Substitutions in a minibinder against a bis(5'-nucleosyl)-tetraphosphatase

The target was bis(5'-nucleosyl)-tetraphosphatase [asymmetrical] from the Parcubacteria group.

Target sequence: MFKSKYLKGDKEYQKREVSSGIVVFRKFDDGPRFLLLYRGNHRWSFPRGKIEEGERSFAAALREVKEETGLSRSDLKFIGYFKAYENFLFIRNSQKVFKTVILYLAESSKNYIRLSPEHKGYGWFSCREALRFFPQDKYFDSRQVLKRANNYIIGRHRRKPFPFERKKSDESQKSAS

Starting binder sequence: MSEDLEGLSLLQRFMMIFFSGYDPYELKEMLAEAVAEAEKSGITKEERESIRAMRITIEDMKE

In silico complex, binder last:
């Protein structure tokens, strides 16, 4: 036997994945409403998908949102700097999978969603309504991401956005990058 | 060096960490150490995919 014996224990039991997406909202007189996509089996999520090899998270977020909702970059207005990490642990094929979704925040200029075929529906939900779709589970932090996004939009934590991409440092970094 | 794992490698323990609340520069160093340990026994294809996912996440957190 010319191969070494290798035990497949815990190394094959655990896996890490990363996706990116956008918390998409629209403003209404009574507050922001958030876009959630229905995946069936009581699962609602922000539009998002797997980051491909060599792809930056922001590029992946734009690509996946376009694929899942029909919203293009020009339909989205990124209000200041916001980034959040949504984490969940689940079991797939007897493997524990830790998934992180890198989430940006944007206002949509469009109400209509051209839903991709794998999704069974969508809706625009207030923060309170959307919270009912996310479990209160230590292995899911989707609720905290939503609350942070809502607070950011309504201005309760209104700090001047740190405009790394839009102000003097943005101009300097564009020159240097 | 004393063993820091009770039946789990550094890489396996690192895969169980929620990165929120950690300094991404510290996470980068911890991951590098975990990868160096795993290389001694060989890194599987699935482990390499997980390492890539973790690197993407950590680098994004530094932005």
């Amino acid at each position: 036997m010319f191969k070494s014996k290798y035990l497949k224990g815990d190394k094959e039991y655990q896996k890490r994945e990363v996706s990116s997406g956008i918390v998409v909202f629209r403003k209404f007189d009574d507050g922001p409403r958030f876009l959630l996509l229905y995946r069936g089996n009581h699962r609602w999520s922000f539009p998002r998908g797997k980051i491909e090899e060599g792809e930056r998270s922001f590029a992946a977020a734009l690509r996946e949102v376009k694929e899942e909702t029909g919203l293009s970059r020009s339909d989205l207005k990124f209000i200041g700097y916001f980034k959040a990490y949504e984490n969940f642990l689940f079991i797939r094929n007897s493997q524990k999978v830790f998934k992180t979704v890198i989430l940006y925040l944007a206002e949509s200029s469009k109400n209509y969603i051209r839903l991709s075929p794998e999704h069974k529906g969508y809706g625009w939900f207030s923060c309170r309504e959307a919270l009912r779709f996310f479990p209160q589970d230590k292995y899911f932090d989707s609720r905290q991401v939503l609350k942070r996004a809502n607070n950011y939009i309504i201005g309760r934590h209104r700090r001047k956005p740190f405009p790394f991409e839009r102000k003097k440092s943005d101009e300097s970094q564009k020159s240097a990058s | 060096m004393s063993e820091d794992l009770e039946g789990l490698s550094l890489l396996q323990r690192f895969m169980m960490i929620f990165f929120s609340g950690y300094d991404p520069y510290e996470l980068k160093e911890m991951l590098a150490e975990a990868v160096a340990e795993a290389e001694k026994s060989g890194i599987t294809k699935e482990e390499r995919e997980s390492i890539r996912a973790m690197r993407i996440t950590i680098e994004d957190m530094k932005e």

All structures and changes in binding described here were computed, not measured.

The first variant was M15Q+I17W. M15, in the binder's first helix, lay against target Q14 and R16, and both it and the loop residue I17 made backbone hydrogen bonds to R16. The binder bearing this pair was predicted to stick to the target far worse than the parent sequence. No reliable bound structure emerged. A more polar residue at 15 or a bulky ring at 17 may have disturbed the backbone's fit along this target strand.

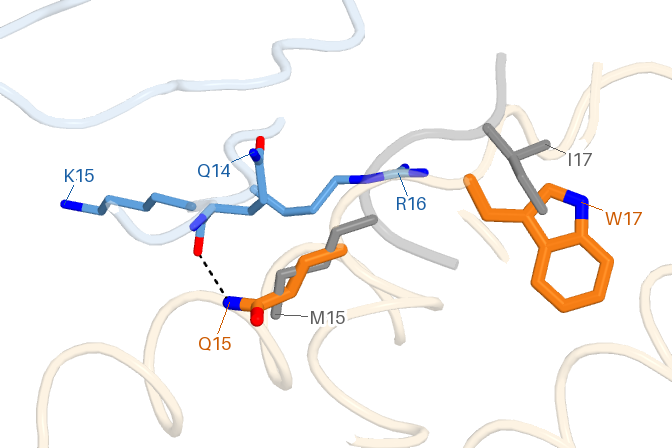
M15Q+I17W near target Q14, K15 and R16, with old side chains in gray, new ones in orange and target residues in blue. Only one of the repeated predictions is pictured each time, with dashes for its possible hydrogen bonds; a bond that most other predictions lack is treated as absent in the text.

In F18H+I56V, the binder's loop residue F18 had touched target N87, F98 and Y139, while I56, in the third helix, had touched target V18 and I51. In this binder, the pair sharply reduced predicted binding. H18 retained only F98 and V56 only V18, and as the binder shifted, its M16 left F98. Thinner packing at two separate patches was a plausible cause.

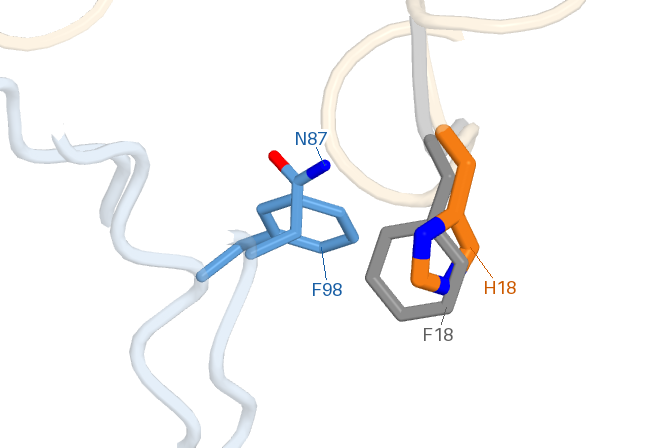
F18H beside target N87 and F98, with the old binder overlaid on the new pose.

M15F+D60N replaced binder M15, on target Q14 and R16, together with D60 in the third helix. D60 had formed a salt bridge with target K83, hydrogen-bonded to S57 and Y85, and rested against I102. For this variant, computed target binding was greatly diminished, and the complex could not be modelled with confidence. Asparagine lacks the charge needed for a salt bridge, although the rigid ring at 15 could also have been responsible.

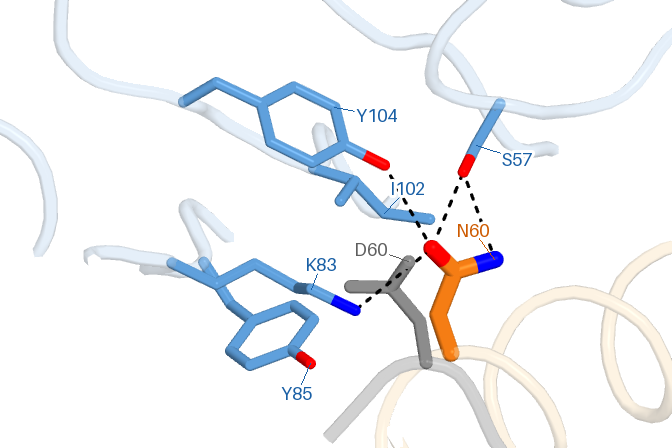
D60N among target S57, K83, Y85, I102 and Y104.

M61V+E63D altered the binder's C-terminal end, where M61 met target Y85 through packing and a backbone hydrogen bond, and E63 paired with target K83. Per the model, the pair probably lowered affinity by a wide margin, leaving no dependable placement. Both new side chains were shorter, so lost reach may have mattered even with the negative charge conserved.

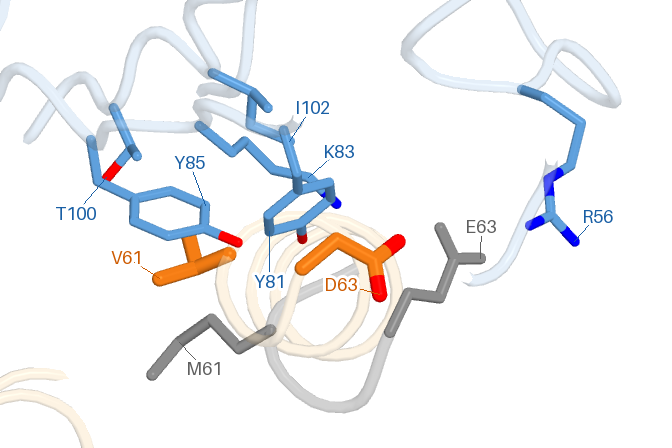
M61V+E63D overlaid on the parent's pose, near target K83, Y85, T100 and I102.

F19Q+E47V changed a binder loop residue that leaned on target R16 and a third-helix residue with no stable target contact. This variant was predicted to stick worse than the parent sequence. Neither new residue held a contact, and the binder moved. Its F18 left target N87 and F98 for R16, and its I17 lost the backbone bond to R16. The F19 ring may have kept the loop in position by covering the arginine.

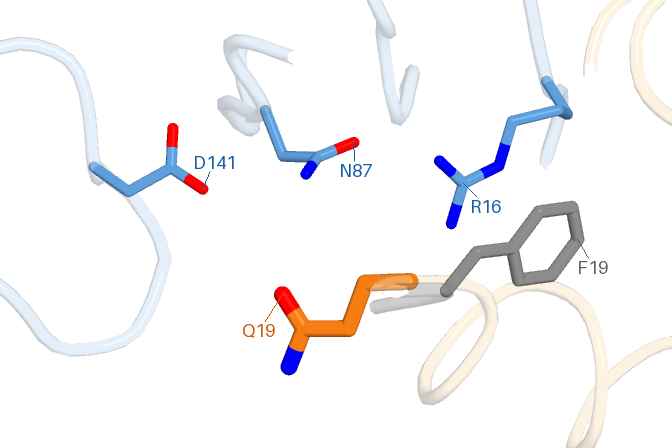
F19Q with target R16, N87 and D141.

E49N+E63K replaced binder E49, which grazed target K15 and R16, and E63, the partner of target K83. These substitutions severely reduced modelled binding, and no credible complex was obtained. Together they removed two acids near basic target residues and added a lysine, so an electrostatic mismatch was a reasonable suspect.

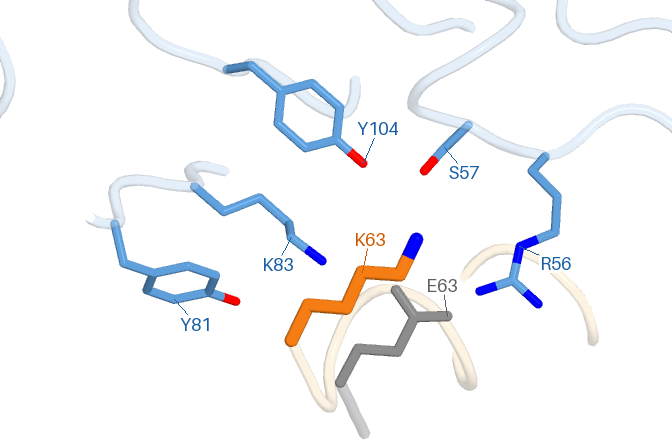
E63K overlaid on the parent's pose, near target R56, Y81 and K83.

In Q12E+I17V, binder Q12 in the first helix had rested on target K11, and I17 had made its backbone bond to R16. Predicted target binding was diminished. V17 kept that bond, but the binder shifted, and E12 only brushed target K8 and Q14. Losing the K11 contact may have contributed, and nearby lysines were apparently not enough to reward an added acid.

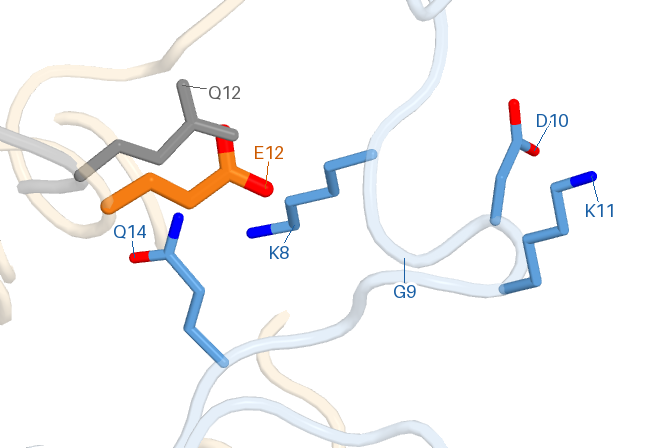
Q12E near target K8, D10, K11 and Q14.

L8M+E49Q+E63I involved binder L8, which had no lasting target contact, E49, at the fringe of target K15 and R16, and the salt-bridging E63. Per the model, the trio probably lowered affinity a great deal. M8 and Q49 engaged no more than their predecessors, I63 merely skimmed target Y81, and binder M16 slipped off target F98. The missing bridge to K83 was a likely factor. All of the variants up to this point were set aside.

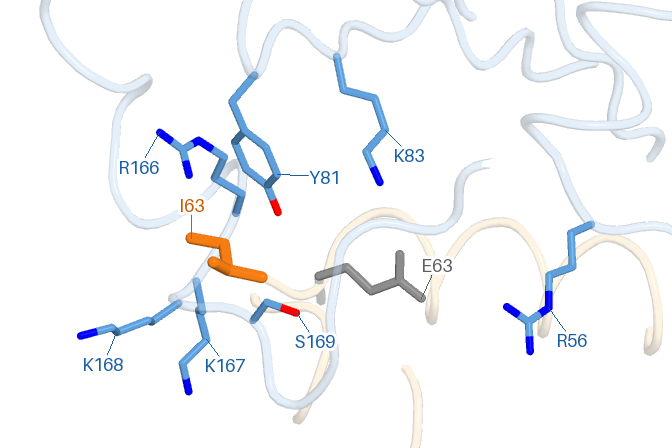
E63I near target R56, Y81 and K83.

S2D+I17T+F18Q combined a change at binder S2, which held no target contact, with changes at I17, bonded to target R16, and F18, lying on target N87, F98 and Y139. The binder bearing all three was predicted to stick better, and it became the parent sequence. D2 stayed free, T17 kept the backbone bond, and Q18 still touched F98 while hydrogen-bonding to target D141. The pose shifted, bringing binder L8 onto target Q14. Glutamine may have suited the polar surroundings of F98 in a way histidine had not, but no substitution was tested alone.

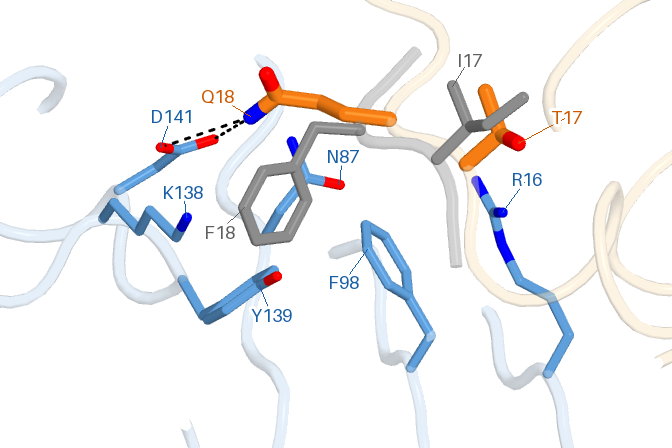
F18Q+I17T with target R16, N87, F98, Y139 and D141.

S20K+K62L changed binder S20, a loop residue just within reach of target N87, and K62, a third-helix residue without a stable partner. The pair did not appreciably alter predicted binding and was not kept. Neither new side chain engaged the target. The binder moved, losing the contact of L8 with target Q14 and a backbone bond from D60 to target K83, which suggested that both were dispensable.

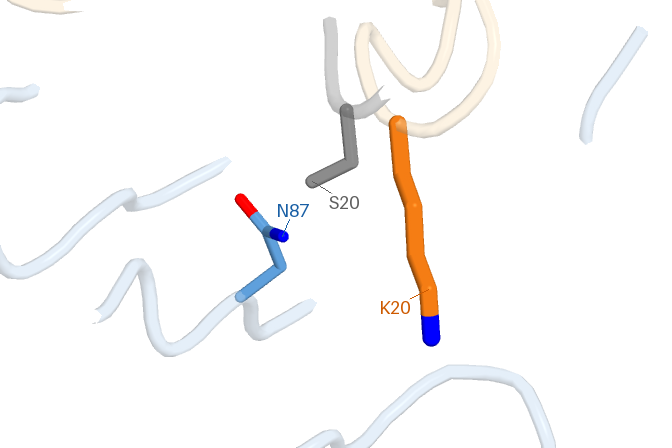
S20K near target N87.

Y25R+E26L lay in the binder's second helix, where neither original residue held on to the target. Computed target binding was greatly diminished. The new residues also made no steady contact, while the pose shifted and binder L8 left target Q14. The contacts did not explain so large a drop, though an effect on the binder's own fold was possible.

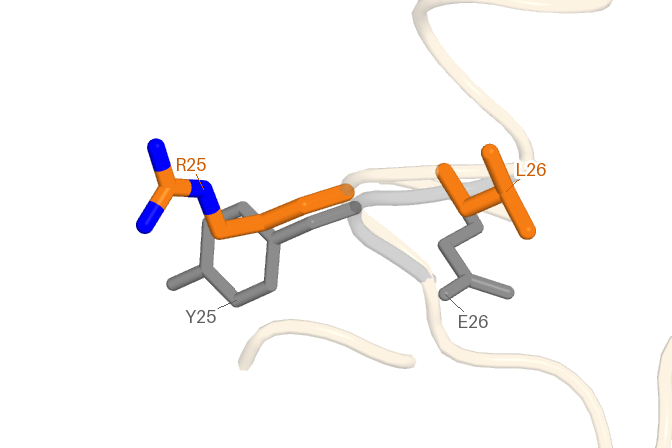
E26L+Y25R, with no target residue close enough to be drawn.

M16Y+F19W replaced binder M16, nestled among target Q14, K96 and F98, and F19, on target R16. Per the model, the pair probably lowered affinity drastically, and the binder's placement became uncertain. Both replacements were bulkier and may have crowded a region that the smaller residues already filled.

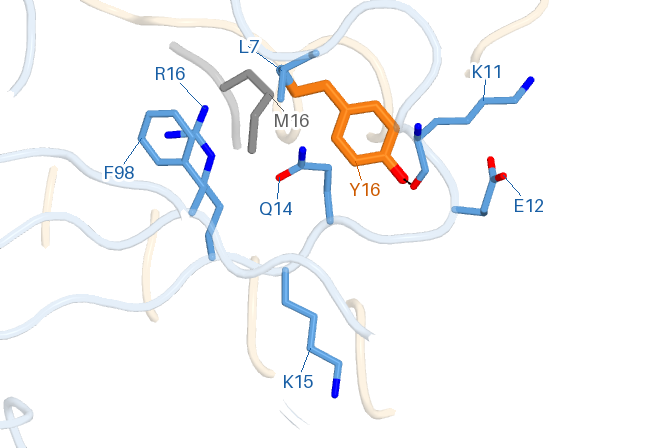
M16Y near target Q14, K15, R16 and F98.

E46K+A53G affected the binder's third helix. E46 had touched target K15 and hydrogen-bonded to Q95, and A53 had sat against target R16, E17 and V18. This variant was predicted to stick far worse than the parent sequence and gave no trustworthy complex. Lysine could have been repelled by K15, while glycine removed a close-fitting methyl group and tends to weaken helices.

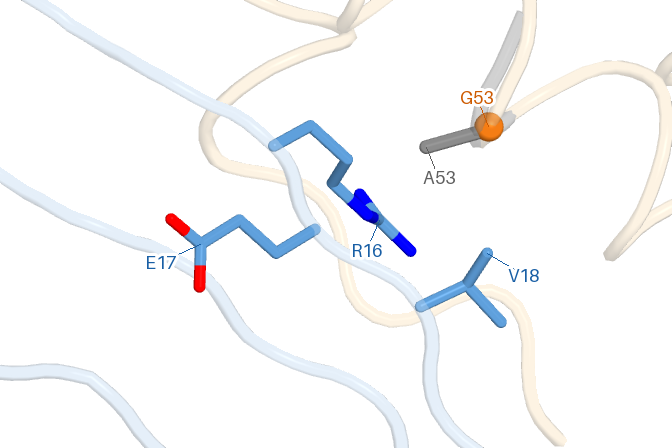
A53G overlaid on the parent's pose, beside target R16, E17 and V18.

M1F+D4I changed the binder's N-terminal loop, where M1 had no stable contact and D4 only glanced off target K96. The pair strongly reduced modelled binding. Neither hydrophobic replacement found a partner. In the shifted pose, binder R52 gained a hydrogen bond to the backbone of target I51, but binder L8 and M16 lost target Q14 and F98, respectively. The tail may have influenced the first helix indirectly.

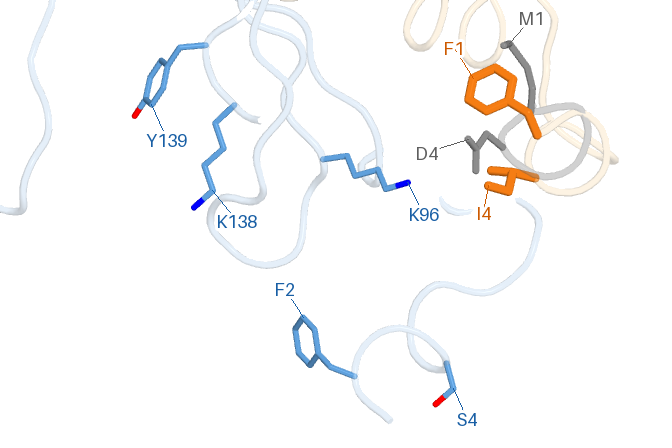
D4I+M1F near target F2, S4, K96, K138 and Y139.

L5D+K62L replaced two binder residues, one in the N-terminal loop and one in the third helix, that had no persistent target contact. Predicted target binding was enhanced, and this variant became the parent sequence. The contacts offered no explanation, since neither new residue engaged the target, and the binder lost L8 on target Q14, E46 on K15 and the D60 backbone bond to K83. K62L had brought no gain alongside S20K, which hinted at L5D without isolating it. A more negative binder may have suited this lysine-rich target.

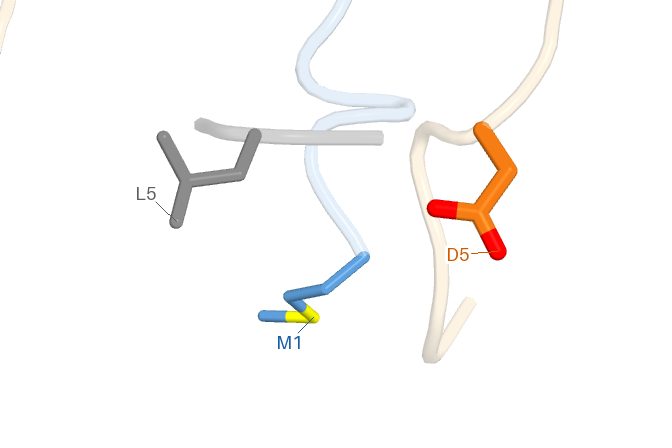
L5D near target M1, with the old binder overlaid on the new pose.

In Q18D+S50A, binder Q18 had touched target F98 and hydrogen-bonded to D141, while S50, in the third helix, had lain on target R16 and hydrogen-bonded to its backbone. Per the model, the pair probably boosted affinity, and it was carried into the parent sequence. D18 kept F98 and hydrogen-bonded to target N87 instead, despite sitting near the like charge of D141. A50 still lay on R16, and binder M15 gained contact with target K15. The new bond or alanine's preference for helices may have outweighed the bonds given up.

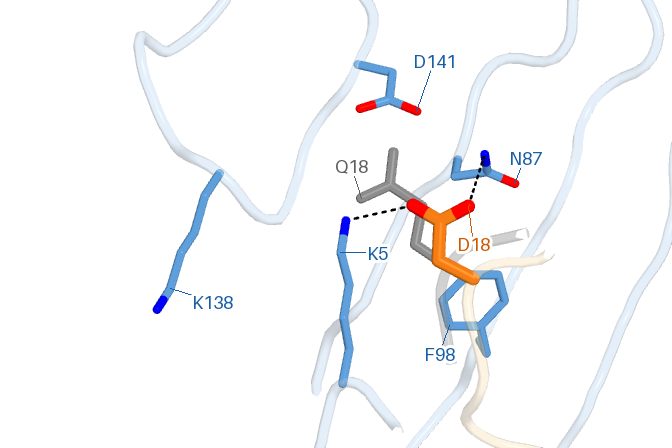
Q18D among target K5, N87, F98, K138 and D141.

Q12N+R13N+I56A changed binder Q12, now only skirting target Q14, R13, which had no stable partner, and I56, on target V18 and I51. The binder bearing them was predicted to stick far worse than the parent sequence, with no convincing bound arrangement. Alanine probably left the hydrophobic patch uncovered, and adjacent asparagines may have loosened the first helix.

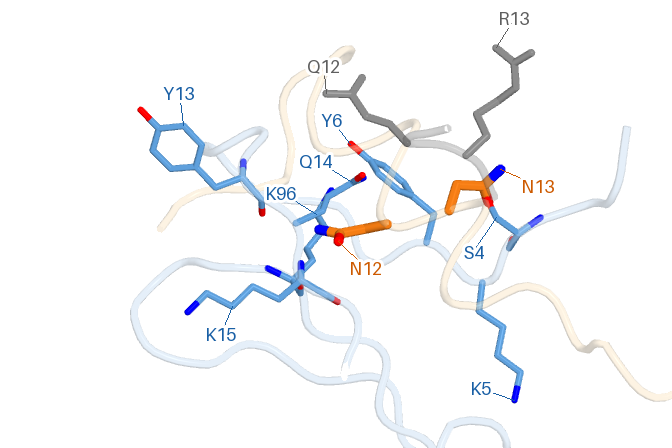
Q12N+R13N overlaid on the parent's pose, near target Y13, Q14, K15 and K96.

R13K+Y22N+M61A replaced binder R13 and the loop residue Y22, neither in steady contact with the target, and M61, which lay on target Y85. The combination greatly reduced predicted binding and was discarded. K13 stayed free, N22 touched target F2, and A61 made a backbone bond to Y85 but no longer packed against it. As with valine earlier, a short side chain at 61 may have covered the tyrosine too poorly.

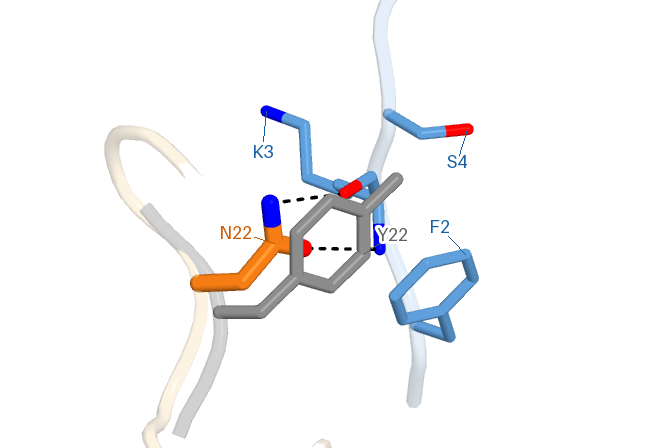
Y22N near target F2, K3 and S4.

The best design was the Q18D+S50A variant, which differed from the start by S2D+L5D+I17T+F18D+S50A+K62L. It was predicted to bind far better than the starting binder, with a confidently modelled interface.

Final binder sequence: MDEDDEGLSLLQRFMMTDFSGYDPYELKEMLAEAVAEAEKSGITKEEREAIRAMRITIEDMLE

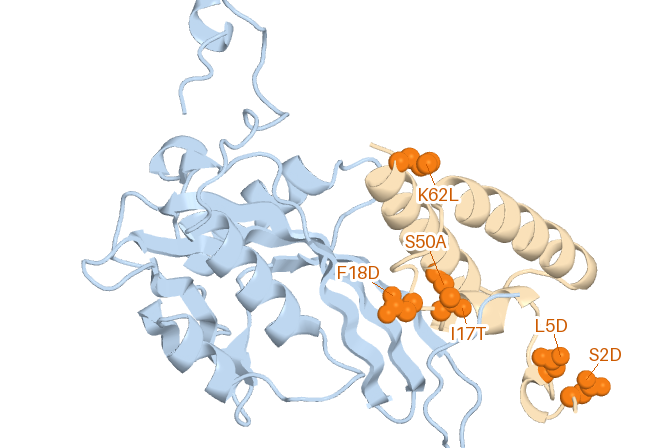
The whole final complex, with the target in pale blue, the binder in pale orange and side chains that differ from the start as orange spheres.

The predictions favored a binder that gripped the target strand from Q14 to V18, especially R16, through backbone bonds from binder positions 15 and 17 and packing from F19, A50, A53 and M54. They favored methionines at binder 15 and 16, threonine at 17, and glutamine or aspartate at 18, able to touch target F98 while bonding to a polar neighbor. Along the third helix and beyond it, they favored isoleucine at binder 56 for target V18 and I51, methionine at 61 for Y85, and the acids D60 and E63 for K83.

The changes to avoid appeared to be larger rings at binder 15, 16, 17 or 19, smaller side chains at 53, 56 or 61, loss or shortening of the acids facing K83, and a more hydrophobic N-terminal tail. Even residues away from the interface could matter. Because the substitutions always came in groups, each of these preferences remained an inference.